Mutating a minibinder against an Fe/B12 periplasmic-binding protein

The target was an Fe/B12 periplasmic-binding domain-containing protein from Pseudomonadota.

Target sequence, possibly one domain of the protein: MLKHKISPSLLRWVLTGLLMIGSALAHAAKTPQRVVALTWEAAEHLVEMGITPLAVADADDYKVWVVRPALPSSVLNTGSRVEPNLELLAELKPDLIISSPALEDLRGKLERIAPVESFDSYRQDHNNYETARQNYLTLARQFNRLDQAQQRLAEMDRHIAELRQRLLEHFNGEPPKVTMIRFSTPAVVYVYGDNSMPQYAMNLLHLQPAYPLPATAWGITQKPISDLGKIREGAVLHIEPFSQEDKLFPTRLWQAMPFVQARRFATVRSTWTYGGVFSVEYLAESLVDALLTLQPE

Starting binder sequence: SDDDDDDDEELREMLEELREFLEDFRAYREDGDDDDEDTRFFRAMFYEFFFIVRREFKELGYSNQQFQSFFRRAAR

Backbone model:
């Protein structure tokens, strides 16, 4: 039996220290450790704050179409984004599931597995860029990563400012107006309009649309190829993929397009347009890379 | 005018637009390889469109059965 007497002051210091250690451990234990992302926006945001998700819905397709940020190799696939594998989710024993309003009918089943946090994403009736930015910060608070998240956003803002400066230097202070498209088929295109992620990338670069279109449910308006002939000024940039180039680009219709004649048509490498806030940064980078292939005048 | 009527009109327009996207895409890929890059990409993108429409239906109080019925009619 220890007979050493501890002074009241020393005992108070030891107990205070143990309480502070216990509080820190309890606080850390409330931070999620085993998170599953049922959306690609959530997966992007977790990785961009230094959190490796346990699993991601459609993780294999994420690696092909979202690409950046890369998913760590340990990340498991939880099945389709539209029909998550509930048995696998239960087996993984997550302590947080990040979902969306589109999966609200599954909330009850998901809640039996783990707490569910739902983030609203792409909509016609809100600012999709600002919502993605706020979703990132809200998620970062839950992981005690707010400082890192704010620093990452500041880095993004600086990177976009540098990209904007490169455009100004290349185009002698007058970058062209831009139309962003995606080919569906040799006869049909999707033209990006208001509230689309490509339009937000353009806005951040201070680029104006040559063919402005209103917001729609998906940020695109479907047009026949011949409609592009209305674009009499500026550049047209198309986002990959489009494997049927040989059925369109050699045609007289295509060769007669004003932007083709003016050599103001370029390719944007494949970039996801329904991701989180950083997909806009990556889209801005790809957009600038494409524009820098054009002659200044 | 009633907000419910405007919402039903908007949903109908969204579903019709999705059906048109799918029809145009399928028409130009008669013997398309399901494994080609374009087909795999547009499957991922159309899942996003489907996801958005499903959310709008749920927020207006439609059941999954009602949504499936509307989708089947529009997909024809």

Every structure and binding outcome described here was computed rather than measured.

Step 1 made two mutations in the binder's second helix, F51->S and R55->F. F51 lay against target R81, V82, A102 and L103, while R55 touched target P101, A102 and R123, formed a salt bridge with D120 and hydrogen-bonded to the Y122 backbone. The pair was predicted to impair binding severely, so the starting design remained the current lead. S51 only grazed the target, and F55 retained contact with P101 and R123 but made no polar bonds. Lost hydrophobic packing, lost charge pairing or both could have been responsible.

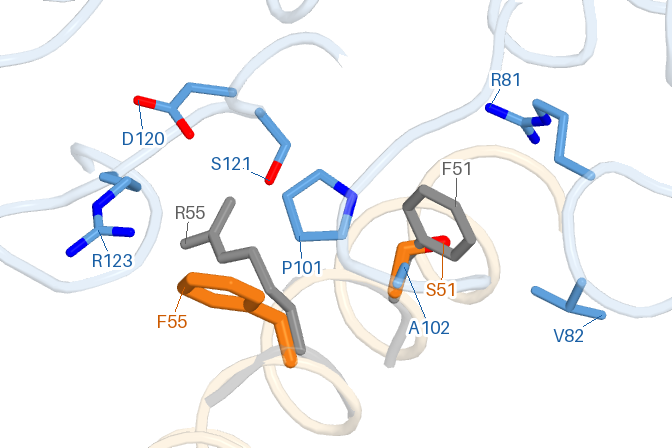
Binder F51->S and R55->F, with old side chains gray, new ones orange and target residues blue, including V82, A102, D120 and R123. Only one of the repeated predictions is pictured each time, with dashes for its possible hydrogen bonds; some don't hold up in repeat predictions, and the text doesn't count them.

Step 2 replaced the same two side chains, with the same target partners, through F51->A and R55->W. The calculation disfavored this pair, and it was dropped. A51 scarcely reached target A102, and W55 rested on target P101 and R123 without bonding to D120. A large ring at position 55 apparently could not make up for the one removed from position 51.

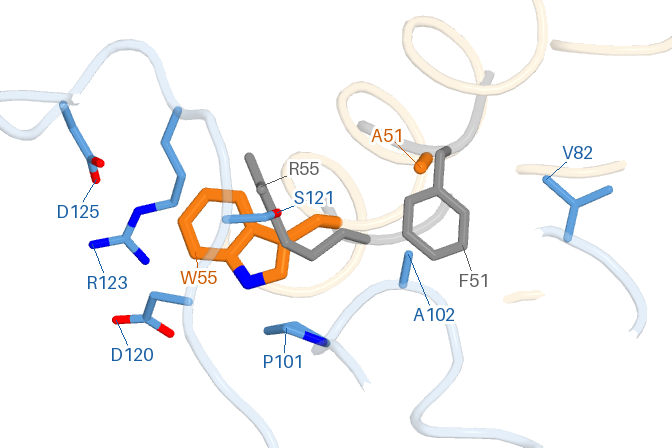
Binder F51->A and R55->W near target V82, P101, A102, D120 and R123.

Step 3 was E59->R, reversing the charge of a second-helix residue that formed a salt bridge with target R123. It was predicted to be beneficial and entered the current lead. R59 now sat near the like charge of R123, and binder E56 also lost its bridge to that residue, while binder E17 gained a hydrogen bond to target W218. These contacts did not readily explain the gain.

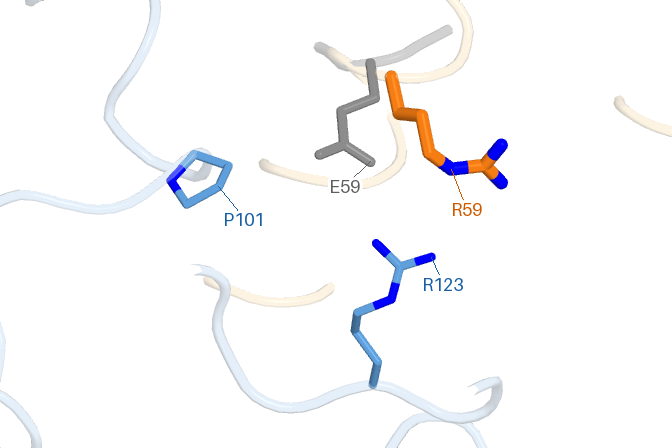
Binder E59->R beside target P101 and R123.

Step 4 combined E37->N in the second helix with N64->A in the third. E37 leaned on target W65 and P241, and N64 hydrogen-bonded to target D105. The mutations were predicted to be deleterious and were not kept. N37 held only W65, and A64 hardly touched D105. Shortening both side chains probably cost more than was recovered by a new salt bridge between binder R40 and target D61.

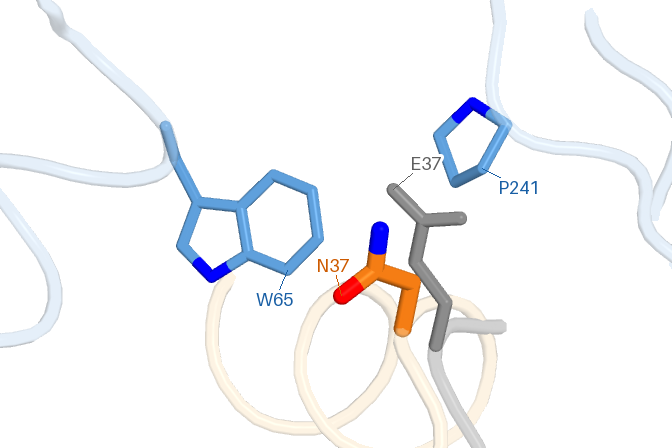
Binder E37->N with target W65 and P241.

Step 5 introduced L18->I and R54->N. L18, in the first helix, brushed target W218, while R54 paired with target D105 and hydrogen-bonded to the V82 and A102 backbones. The variant was predicted to impair binding, and the current lead stood. I18 had no stable contact, and N54 kept only the bond to A102. Asparagine lacks arginine's reach and charge, a plausible cause, although neither mutation was tested alone.

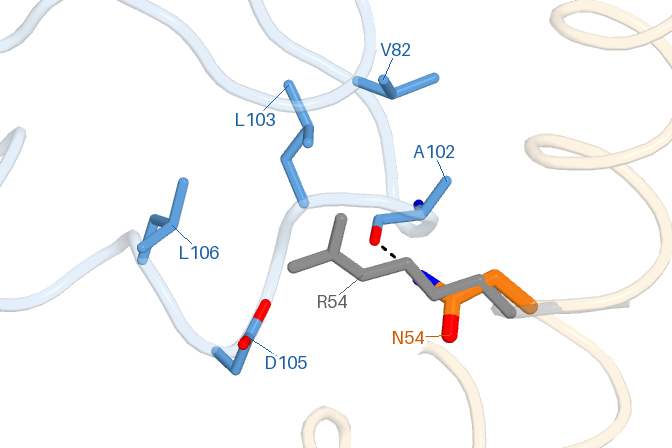
Binder R54->N among target V82, A102, L103 and D105.

Step 6 paired D38->I with F49->V in the second helix. D38 touched target F242 and hydrogen-bonded to S243, and F49 nestled against target W218, I220 and Y274. The calculation strongly disfavored the pair, which was discarded. The binder could not be placed reliably, so its new contacts were unknown. Isoleucine's side chain cannot hydrogen-bond and valine fills much less space than phenylalanine, so either change might have weakened an anchor.

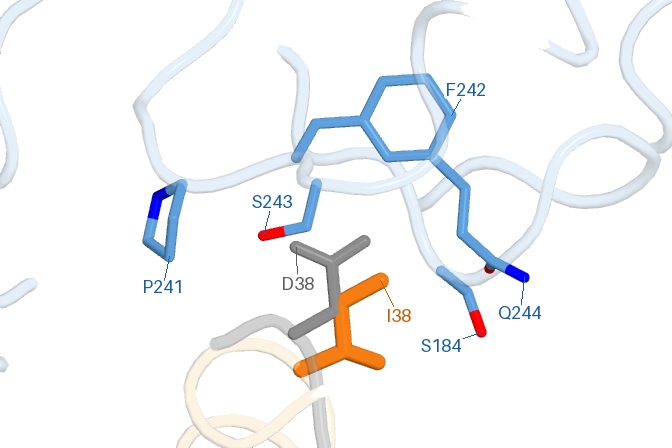
Binder D38->I with target P241, F242, S243 and Q244.

Step 7 made E37->G and V53->E, at residues that touched target W65 and P241, and target W218, respectively. This combination was predicted to be highly deleterious and was set aside. No dependable model of the complex emerged. Glycine tends to destabilize helices, and glutamate would put a charge in a hydrophobic contact, so both were possible causes.

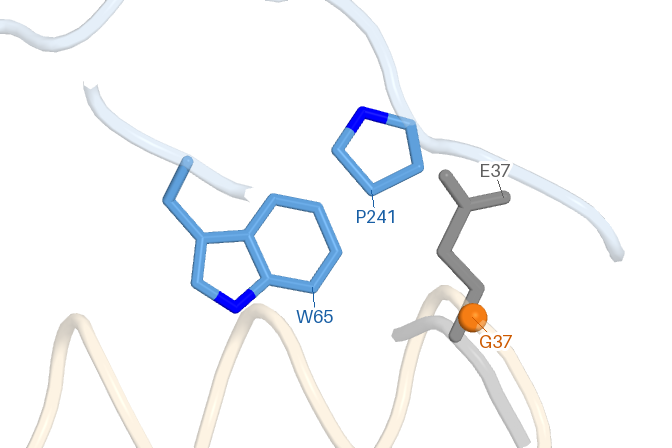
Binder E37->G next to target W65 and P241.

Step 8 was F49->M alone, replacing the ring that met target W218, I220 and Y274. It was predicted to impair binding, and F49 stayed. Methionine still reached W218 and I220 but missed Y274. This suggested that hydrophobicity was not enough, and that a broad, rigid ring spanned the patch better than a flexible chain.

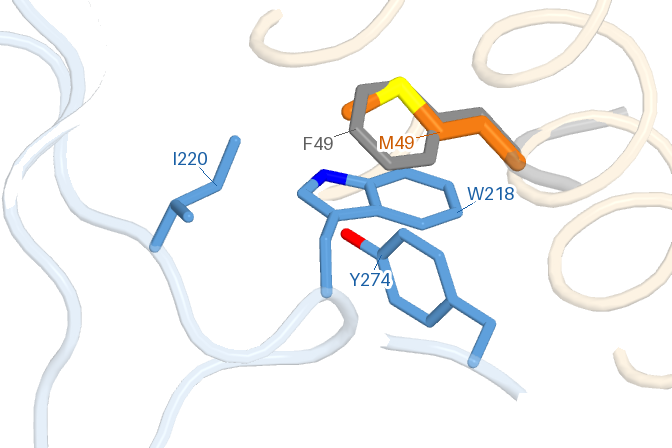
Binder F49->M among target W218, I220 and Y274.

Step 9 joined E37->S, at the contact with target W65 and P241, to A44->F. A44 sat against target W272, with its backbone hydrogen-bonded to target R81. Strongly disfavored by the calculation, the pair left the current lead unchanged. The binder's placement was too uncertain to assign contacts. Phenylalanine may have been too large for the space around A44, though the loss of E37 could also have mattered.

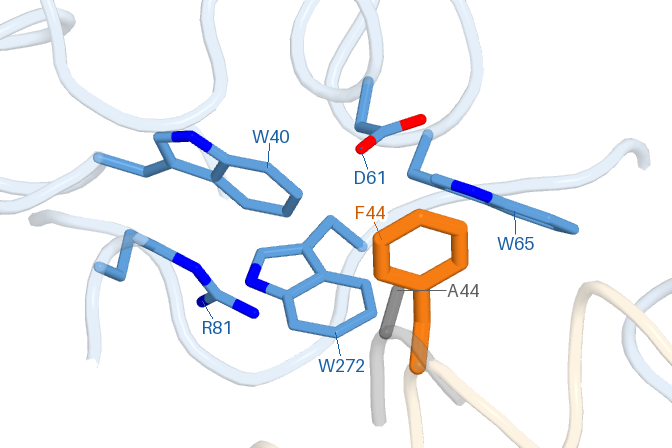
Binder A44->F near target W40, W65, R81 and W272.

Step 10 tested M14->L in the first helix, where methionine rested on target W218. The mutation was predicted to be deleterious and was not retained. Leucine touched the same tryptophan, so the contacts offered no explanation.

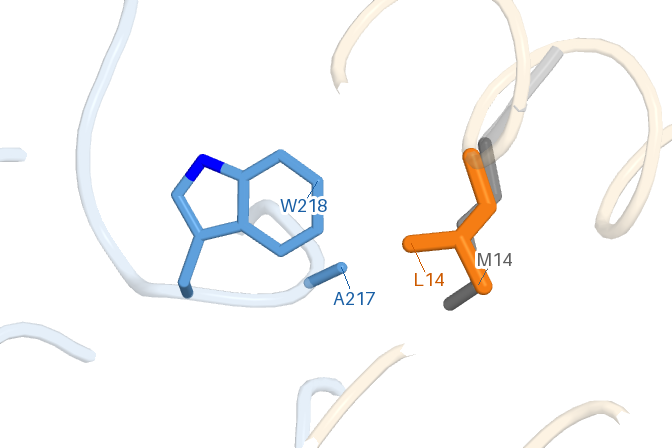
Binder M14->L beside target A217 and W218.

Step 11 made E10->Y and Y28->L, both in the first helix. E10 had no persistent partner, whereas Y28 touched target T185 and Q244. Together they were predicted to improve binding, and both joined R59 in the current lead. Y10 just reached target Q124, and L28 kept T185. Binder D24 exchanged its hydrogen bond to target Q222 for bonds to S184 and Y190, and binder F42 gained contact with target F183. The smaller leucine may have let this region settle more closely, but the two mutations' contributions were not separated.

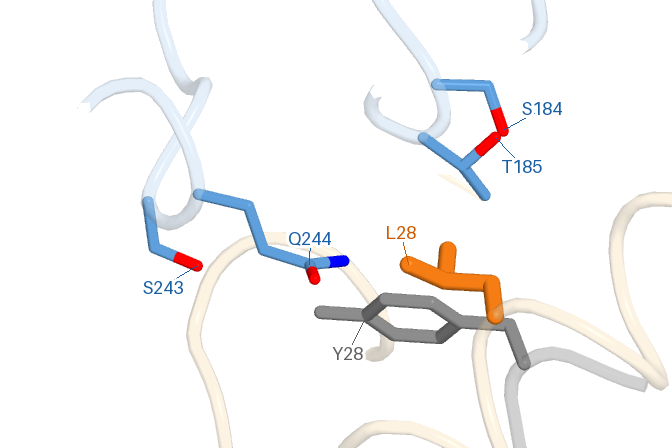
Binder Y28->L with target S184, T185, S243 and Q244.

Step 12 was K58->H, at a second-helix lysine that formed a salt bridge with target D105. It was predicted to be about neutral, and the current lead kept its lysine. Histidine lay against target A102, E104 and D105, so wider packing may have offset the lost charge pair.

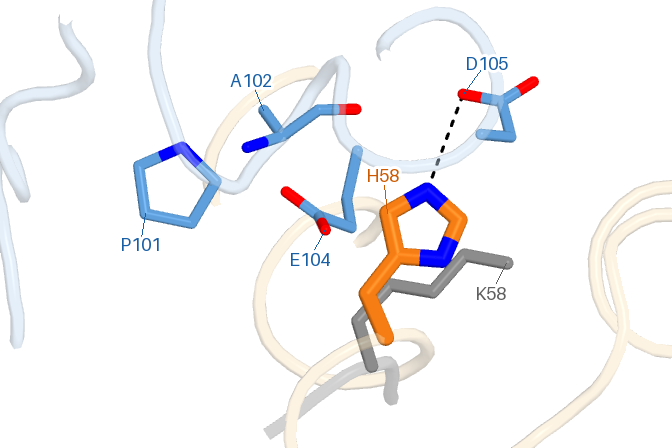
Binder K58->H near target A102, E104 and D105.

Step 13 added a hydroxyl to each of two rings, through F41->Y and F51->Y. F41 sat among target W65, R182, P241 and W272, and F51 against target R81, V82 and A102. The calculation disfavored the variant, and both phenylalanines stayed. Y41 preserved its neighbors and added a hydrogen bond to R182, whereas Y51 retained only A102. This pointed to a poorer fit at position 51, without clearing Y41 of a part in the result.

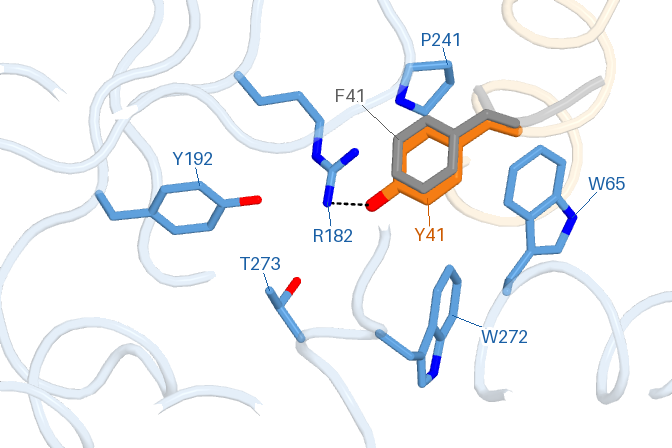
Binder F41->Y among target W65, R182, P241 and W272.

Step 14 combined E20->D and E48->P. E20, in the first helix, lightly touched target Q222, while E48, midway along the second, formed a salt bridge with target R81 and lay against W272 and Y274. The mutations were predicted to impair binding greatly and were dropped. D20 made fuller contact with Q222, but P48 only skimmed R81. Proline was the likelier cause, since it removed the charge pair and cannot donate the backbone hydrogen bond that a helix needs.

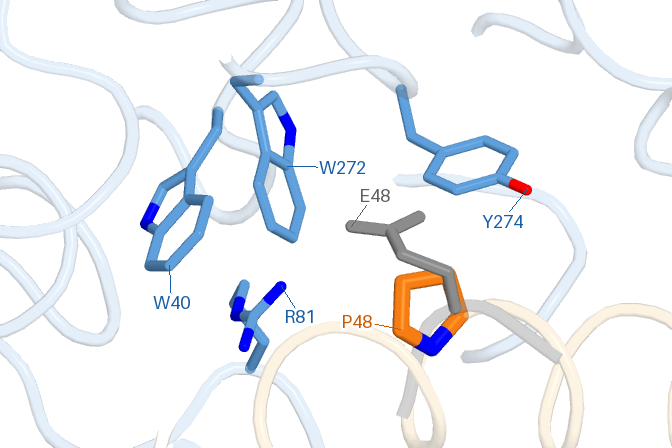
Binder E48->P with target W40, R81, W272 and Y274.

Step 15 paired M14->L with F42->H. M14 touched target W218, and F42, in the second helix, touched target F183, S184 and Y190. The pair was predicted to be deleterious and was not carried forward. L14 stayed on W218, while H42 hydrogen-bonded to S184 but lost both aromatic neighbors. That may have been a poor trade, although M14->L had been disfavored alone and could have accounted for the result.

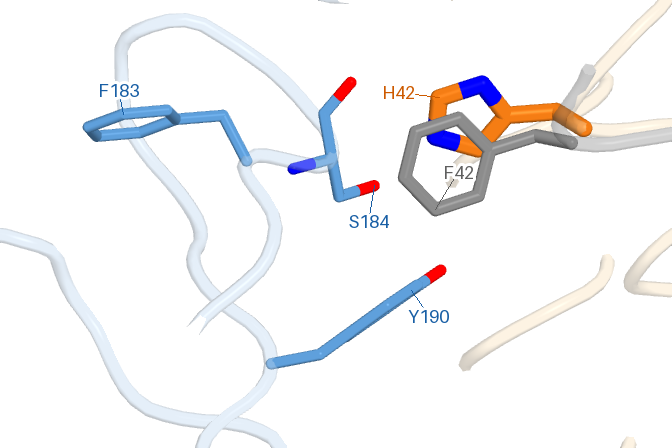
Binder F42->H beside target F183, S184 and Y190.

Step 16 made D38->T and R55->A. D38 touched target F242 and hydrogen-bonded to S243, while R55 lay along target P101, A102 and R123 and bonded to D120 and the Y122 backbone. The calculation favored this variant, which became the current lead. T38 maintained hydrogen bonding with S243, and A55 still touched P101 and A102. In the binder's first helix, M14 and E17 gained contact with target A217, and L18 with target W218. Threonine probably preserved the useful chemistry of aspartate, and the bridge to D120 appeared dispensable in this setting, but neither mutation could be credited alone.

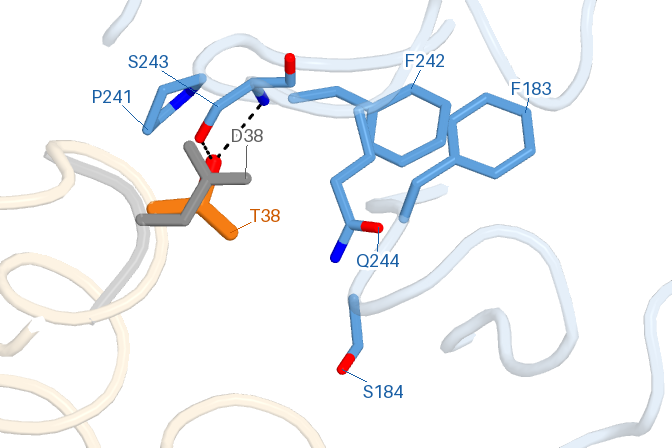
Binder D38->T near target P241, F242, S243 and Q244.

The best design overall carried E10->Y, Y28->L, D38->T, R55->A and E59->R, and was strongly favored over the start by the calculation. In its model, binder R59 formed a salt bridge with target D125, a possible advantage that had not been evident when the mutation was introduced.

Final binder sequence: SDDDDDDDEYLREMLEELREFLEDFRALREDGDDDDETTRFFRAMFYEFFFIVRAEFKRLGYSNQQFQSFFRRAAR

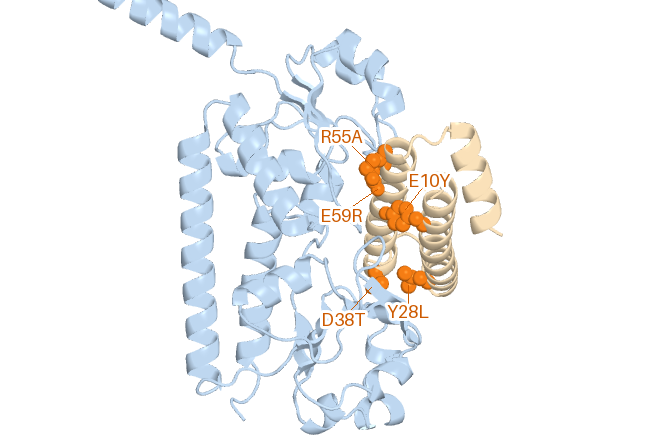
The whole final complex, with the target pale blue, the binder pale orange and side chains that differ from the start as orange spheres.

The predictions favored a binder whose second helix presented phenylalanines to the target: F49 against target W218, I220 and Y274, F51 against target V82 and A102, F41 among target W65, P241 and W272, and F42 beside target F183 and Y190. Of these, only F49 was tested alone. The favored designs also kept a small A44 against target W272, an acidic E48 at target R81, E37 along target W65, a long R54 reaching the target backbone at A102, and hydrophobic M14 and V53 on target W218, with methionine preferred to leucine at position 14.

Around this core, the predictions favored arginine at binder position 59 and, within paired mutations, tyrosine at 10 with leucine at 28, and a small hydrogen-bonding residue at 38 with alanine at 55. Position 58 accepted lysine or histidine. The calculation disfavored variants that made the central rings smaller or more polar, or that included bulk at 44, charge at 53, glycine at 37 or proline at 48. Overall, it rewarded preserving hydrophobic fit more consistently than preserving individual salt bridges.